# A minibinder against a Treponema pentapeptide repeat protein

A phenylalanine on one of the target's loops marks this site, amid a hydrophobic patch bordered by arginines and other polar residues. The target is a pentapeptide repeat protein from Treponema, possibly just one domain of it, and the binder has 63 residues. Every structure here is a prediction, and every effect on binding is judged from those models rather than measured.

Target: MFNMDKKLSYTDLTAALESGSDLNSMNFAGLTLSGVDFSGKRLTGCSFAHACFTNCSFIGTRIRMSFFDFARFEHCIFDKADIQFSCFAGSSFDDTVFTDAELLINNFTGIKTHKCGFKDSDLYASRFIRCSLHNTPFENCNIKKVSFLKNIYNDVSFKSSNTRVAHFDTEEFVR

Starting binder: MSYVEKAIKLLFKIIDDKEIREYIKKQIKNKKQLIALLNFLKKFLPDNKEVQEGVEEILKLME

The predicted pose of the binder on its target:
Amino acid sequence: MFNMDKKLSYTDLTAALESGSDLNSMNFAGLTLSGVDFSGKRLTGCSFAHACFTNCSFIGTRIRMSFFDFARFEHCIFDKADIQFSCFAGSSFDDTVFTDAELLINNFTGIKTHKCGFKDSDLYASRFIRCSLHNTPFENCNIKKVSFLKNIYNDVSFKSSNTRVAHFDTEEFVR
Amino acid sequence: MSYVEKAIKLLFKIIDDKEIREYIKKQIKNKKQLIALLNFLKKFLPDNKEVQEGVEEILKLME
Repeated sequence: MFNMDKKLSYTDLTAALESGSDLNSMNFAGLTLSGVDFSGKRLTGCSFAHACFTNCSFIGTRIRMSFFDFARFEHCIFDKADIQFSCFAGSSFDDTVFTDAELLINNFTGIKTHKCGFKDSDLYASRFIRCSLHNTPFENCNIKKVSFLKNIYNDVSFKSSNTRVAHFDTEEFVR
Repeated sequence: MSYVEKAIKLLFKIIDDKEIREYIKKQIKNKKQLIALLNFLKKFLPDNKEVQEGVEEILKLME
């Protein structure tokens, strides 16, 4: 990963989480994480590229300028998370939800989702390009300036979202 | 500090959205955060030639 320091271990991660609320500029790429509680923590400039998260909590987690490229999330919760300028490109999400989250200016390009959702979230200026979205509603969201381009949709609703101020492919998808 | 301001000024030539520019100004406190933001922008706007060239120029200045 670009500009990242030495790759840190699972033990380094748990120690950092126990020592305080702030994790800065740490490289946790490739870790397999199960049942890890990030709730209420602040992550800035961290990498979790290619990491696997199972049953992890990101409730109320503040994430900035962090990288989750090609990560996998299974049974994770991002409710009330506050994530900006962060990259999830190429990641997969299964049974993972982002309810009532602030998800501003994030890169979700190329993600694959199954049984997920973004209900009640603010997605301002985020990008969903070339995604495969299955059973993943975007209901009651702010999608102003969000790009939804070249996606495959299966069982996806934009009910109560401001679709007129988002960017979709022509008339291919209208809600 | 001065090259952080220089980098923000260059980014604002590329990003023509007042709200996004304000969010950028709030995030950067040090060199490491600036590097992280610059690398994010490269991936966020991969087809924008001005962003790609501008980011690389700024990264070079910080070497």

That phenylalanine is the target's Phe85, and binder helices 2 and 3 converge on it and on the target's Met65 and Ile105. Each round modifies the best design so far, called the parent sequence.

## Helices 2 and 3 across the hydrophobic patch

Round 1 makes the substitution A36E, and predicted binding deteriorates sharply against the parent sequence. The binder's Ala36, in helix 3, grazes the target's Gly45, Met65 and Phe67. The glutamate variant cannot be placed reliably, perhaps because this tight, nonpolar spot has no room for a long, charged side chain.

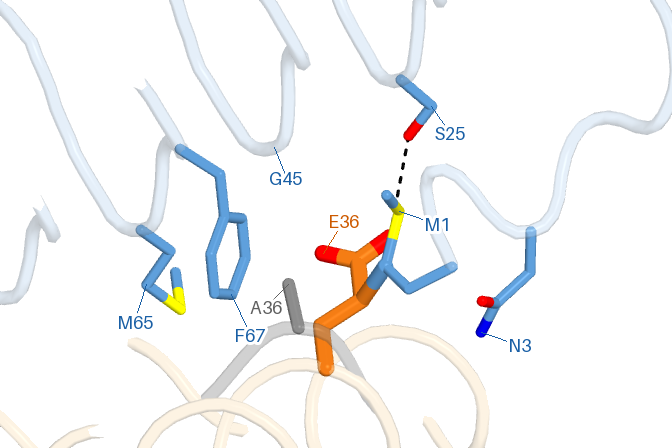
A36E near the target's Gly45, Met65 and Phe67, with the old side chain gray, the new one orange and target residues blue. These views use one predicted model apiece and draw its polar contacts as dashes; the discussion ignores those that don't recur across predictions.

In round 2, with A36G, modelled binding suffers badly. Glycine still brushes the target's Met65 and Phe67, but binder residues Gln27 and Ile28 lose Met65, and Ile20 loses Ile105. Taken with round 1, this suggests that alanine is small enough to fit while supporting the helix better than glycine.

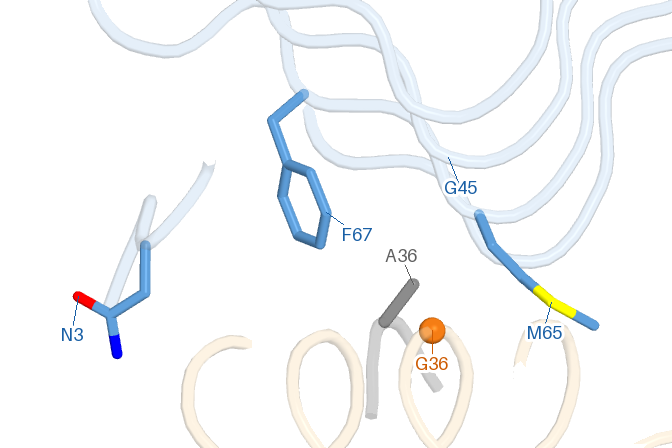
A36G beside the target's Gly45, Met65 and Phe67.

For round 3, calculations indicate that L37I with F44A strongly disfavors complex formation. In the parent's helix 3, Leu37 covers the target's Met65 and Phe85. The binder's Phe44 rests against the target's Ile105, Asn106, Asn107 and Arg127, with a backbone hydrogen bond to Arg127. The variant has no dependable model, and the effects of a branched isoleucine and a missing ring cannot be separated.

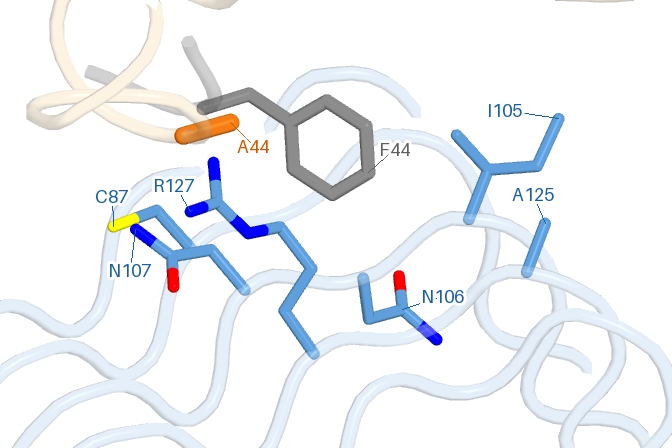
F44A among the target's Ile105, Asn106, Asn107 and Arg127.

Round 4 combines Y23F and I35L, which probably leave the binder holding the target far less tightly. The binder's Tyr23, in helix 2, lies against the target's Phe85, Leu104, Ile105 and Tyr124, while its Ile35, in helix 3, makes no consistent contact. Both changes are conservative, yet no convincing complex emerges, and the contacts do not explain why.

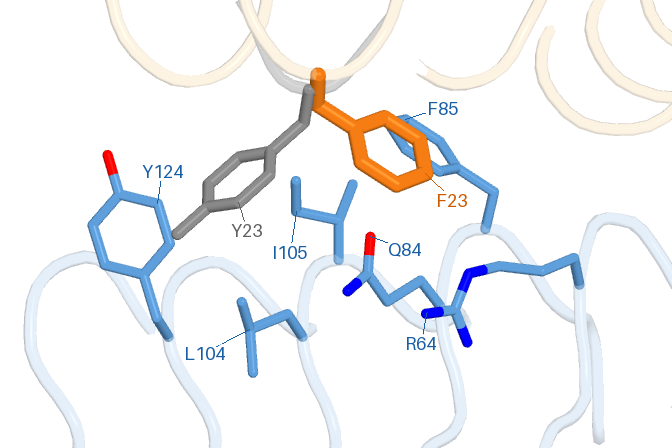
Y23F, overlaid on the parent's pose, near the target's Phe85, Leu104, Ile105 and Tyr124.

The variant of round 5, D17E with F44L, is modelled as a much weaker binder. The parent's loop residue Asp17 hydrogen-bonds to the target's Tyr124 and forms a salt bridge with its Lys145. Glutamate keeps the charge but lengthens the reach, and leucine keeps position 44 hydrophobic without a flat ring. The variant's placement is uncertain, and either substitution could be responsible.

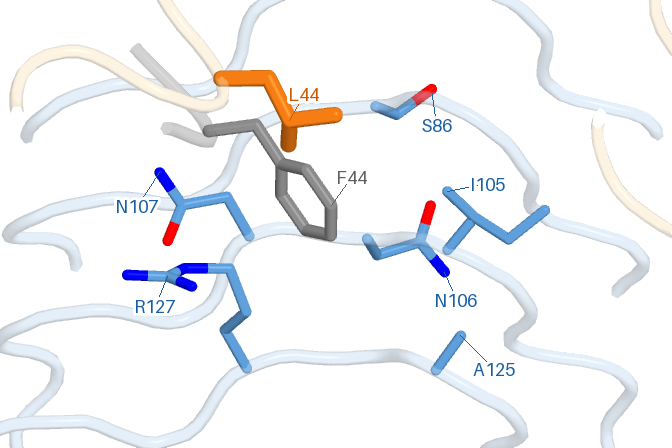
F44L beside the target's Ile105, Asn106, Asn107 and Arg127.

## The ends of helix 3 and the loop after helix 1

Carrying Q33H in round 6, the binder is expected to attach more firmly. Its Gln33, early in helix 3, leans on the target's Thr44 and Met65. Histidine keeps Thr44 and adds a hydrogen bond to the target's Asn24, so a compact polar ring seems to suit this edge.

Elsewhere, binder residues Leu11 and Ile20 reach the target's Phe85, and Ile15 reaches Ile105. The binder's Asp17 loses its salt bridge and its Glu19 leaves the target's Tyr124, so the gain may reflect more than one hydrogen bond. Q33H enters the parent sequence.

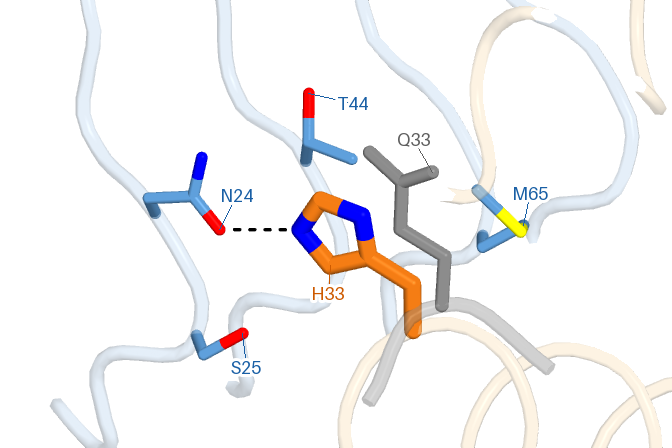
Q33H with the target's Asn24, Ser25, Thr44 and Met65.

Round 7 introduces F44S, and computed binding falls steeply. Serine gives up the ring's contacts with the target's Ile105, Asn106, Asn107 and Arg127, and only skims Phe67. The binder shifts, gaining salt bridges to the target's Lys145 but losing hydrophobic contacts from its own Ile15 and Ile20. Because the substitution comes alone, it points to Phe44 as an anchor.

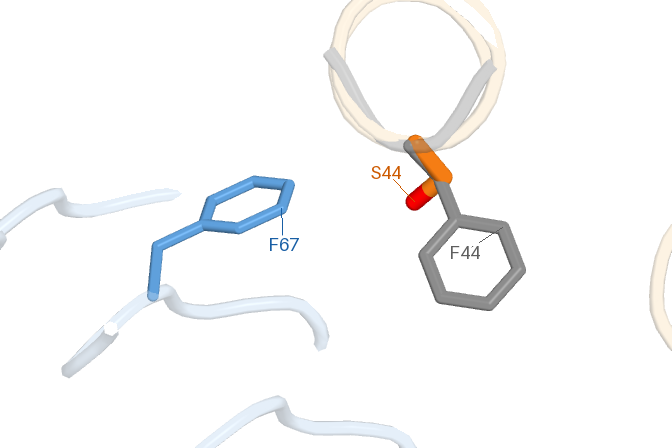
F44S near the target's Phe67, with the old binder overlaid on the new pose.

With D16Q in round 8, predicted binding suffers heavily. The binder's Asp16, in the loop after helix 1, only brushes the target's Lys145, and glutamine makes no lasting contact. Binder residues Ile24 and Ile28 also lose the target's Met65. So faint an original contact hardly explains the size of the drop.

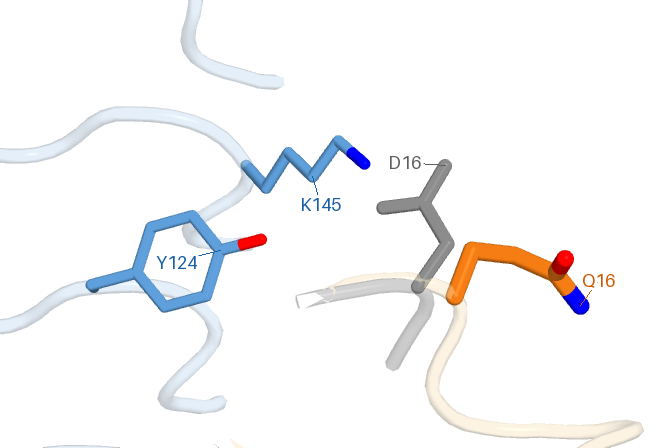
D16Q near the target's Tyr124 and Lys145.

In round 9, I20L with F44A is calculated to disfavor the complex strongly. The binder's Ile20, in helix 2, now spans the target's Phe85, Ile105 and Tyr124. The variant yields no trustworthy arrangement. Given round 7, losing Phe44 could be enough to account for this, so leucine at position 20 cannot be judged.

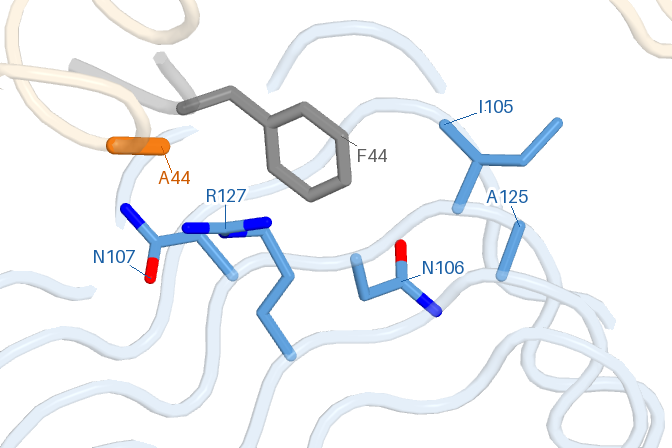
F44A, overlaid on the parent's pose, by the target's Ile105, Asn107 and Arg127.

Round 10's D16A probably leaves the binder binding less tightly, though by a smaller margin than D16Q. Alanine also makes no stable contact, and in both variants the binder's Leu11 loses the target's Phe85. Aspartate may help shape the loop, or offer a loose attraction to the target's Lys145 that neither neutral residue can.

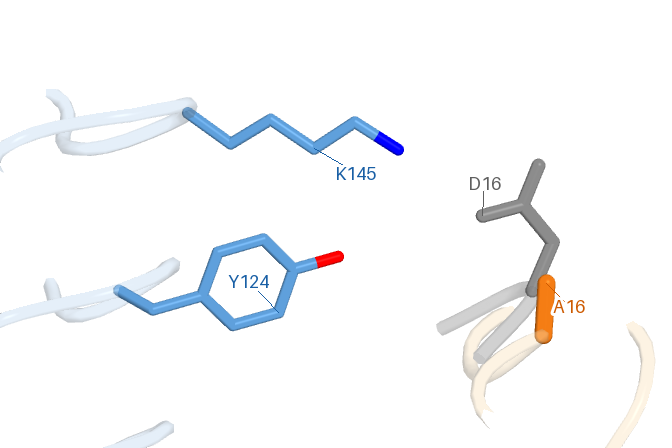
D16A near the target's Tyr124 and Lys145.

The K43P variant of round 11 appears in the model to be a far weaker binder. The parent's Lys43, late in helix 3, forms a salt bridge with the target's Asp69 and a backbone hydrogen bond to its Asn107. With proline, no reliable complex is found. It removes the charge and likely distorts the helix right beside the binder's Phe44.

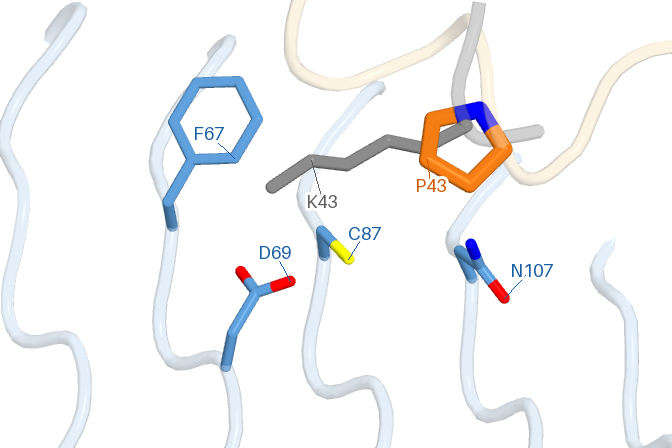
K43P, overlaid on the parent's pose, near the target's Phe67, Asp69, Cys87 and Asn107.

## Helix 2 and the arginine edge

Carrying Y23E in round 12, the binder is predicted to attach about as firmly as before. In the current parent, Tyr23 has left its original contacts to lie against the target's Arg64 and hydrogen-bond to it. Glutamate merely grazes that arginine, while the binder's Lys32 gains a salt bridge to the target's Asp5. The tyrosine seems dispensable in this pose, and the parent sequence stands.

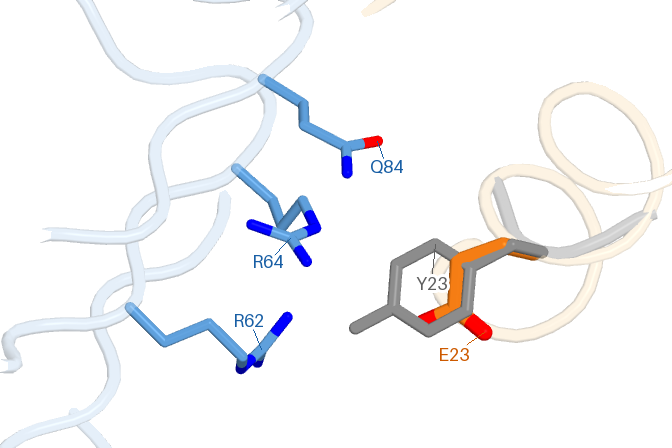
Y23E near the target's Arg62, Arg64 and Gln84.

Round 13 pairs Y23N with Q27E, and predicted binding improves. The binder's new Asn23 has no regular partner on the target. Its Gln27, also in helix 2, only skimmed the target's Thr44 and Met65, whereas Glu27 forms a salt bridge with Arg62 and lies along Arg64. An acid suits this basic edge and is a plausible source of the gain, but neither substitution is tested alone. Both are carried forward.

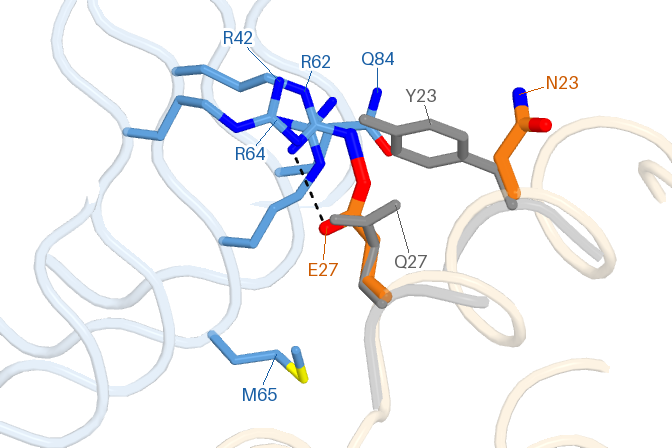
Q27E and Y23N facing the target's Arg62, Arg64 and Gln84.

## Helices 3 and 1 against the target's loops

With F44K in round 14, modelled binding suffers severely. The binder loses the ring that lay against the target's Ile105 and Arg127, and no credible pose remains. A flexible, positive lysine probably fills the spot poorly and may be repelled by the arginine. Like the other replacements here, it lacks a broad aromatic face.

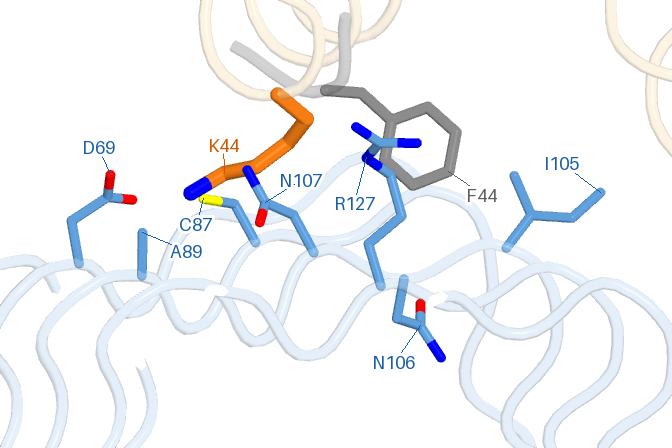
F44K, overlaid on the parent's pose, among the target's Ile105, Asn106, Asn107 and Arg127.

For round 15, calculations indicate that K43R is about neutral toward complex formation. Arginine preserves the salt bridge to the target's Asp69 and the backbone bond to Asn107, and adds contacts with Met1, Phe67 and Cys87. Unlike proline, either basic residue can apparently serve both the helix and the charge pair. The parent sequence keeps lysine.

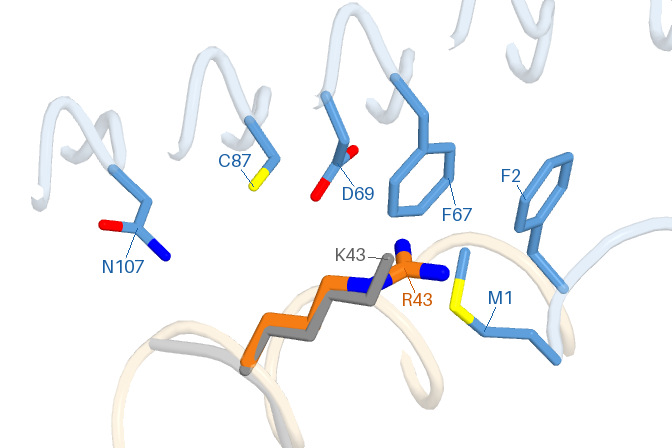
K43R with the target's Met1, Phe67, Asp69, Cys87 and Asn107.

Round 16's L37F probably leaves the binder binding more tightly. Phenylalanine meets the same target residues as leucine, Met65 and Phe85, and its larger face may fill the space between them better. The binder's Phe12 also reaches Phe85, and its Lys43 reaches the target's Cys87. L37F joins the parent sequence.

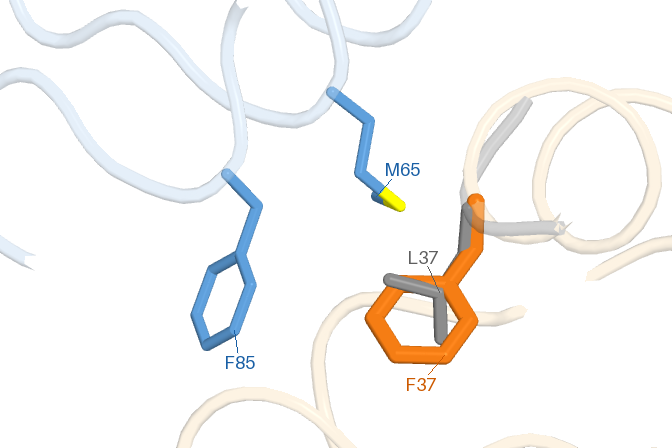
L37F against the target's Met65 and Phe85.

The I15V variant of round 17 is modelled as much the same binder. The parent's Ile15, in helix 1, contacts the target's Ile105 and Tyr124. Valine keeps both and adds Ala125, suggesting that either branched hydrophobic residue suffices. The parent sequence keeps isoleucine.

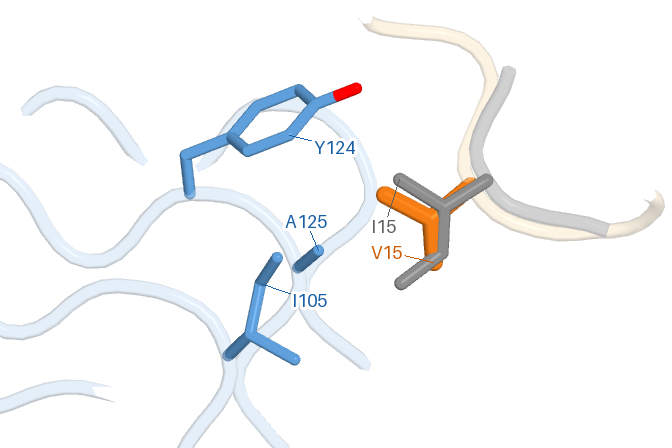
I15V by the target's Ile105, Tyr124 and Ala125.

## What this target wants from a binder

The best design carries Y23N, Q27E, Q33H and L37F. It is predicted to bind far better than the starting binder, and its interface is modelled with confidence.

Best design: MSYVEKAIKLLFKIIDDKEIRENIKKEIKNKKHLIAFLNFLKKFLPDNKEVQEGVEEILKLME

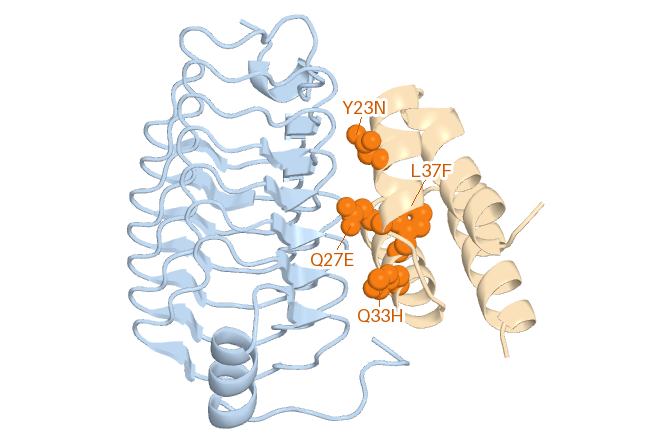
The whole final complex, with the target pale blue, the binder pale orange and side chains that differ from the start as orange spheres.

The predictions favor hydrophobic cover over the target's Met65, Phe67, Phe85 and Ile105. Binder residues Leu11, Phe12, Ile15, Ile20, Ile24, Ile28, Phe37, Phe40 and Phe44 supply it. The clearest preferences are for phenylalanine at binder positions 37 and 44, while position 15 accepts isoleucine or valine.

Around that core, the models favor histidine at binder position 33 for the target's Asn24, and lysine or arginine at 43 for its Asp69. They also favor glutamate at 27 facing the target's Arg62, although that evidence comes only alongside Y23N.

They disfavor giving up the ring at binder position 44, putting proline at 43, exchanging Ala36 for glutamate or glycine, and neutralizing Asp16. The binder's Ala36 and Asp16 make only faint contacts, yet replacing either costs predicted binding, so a light touch does not mean a position is free to change.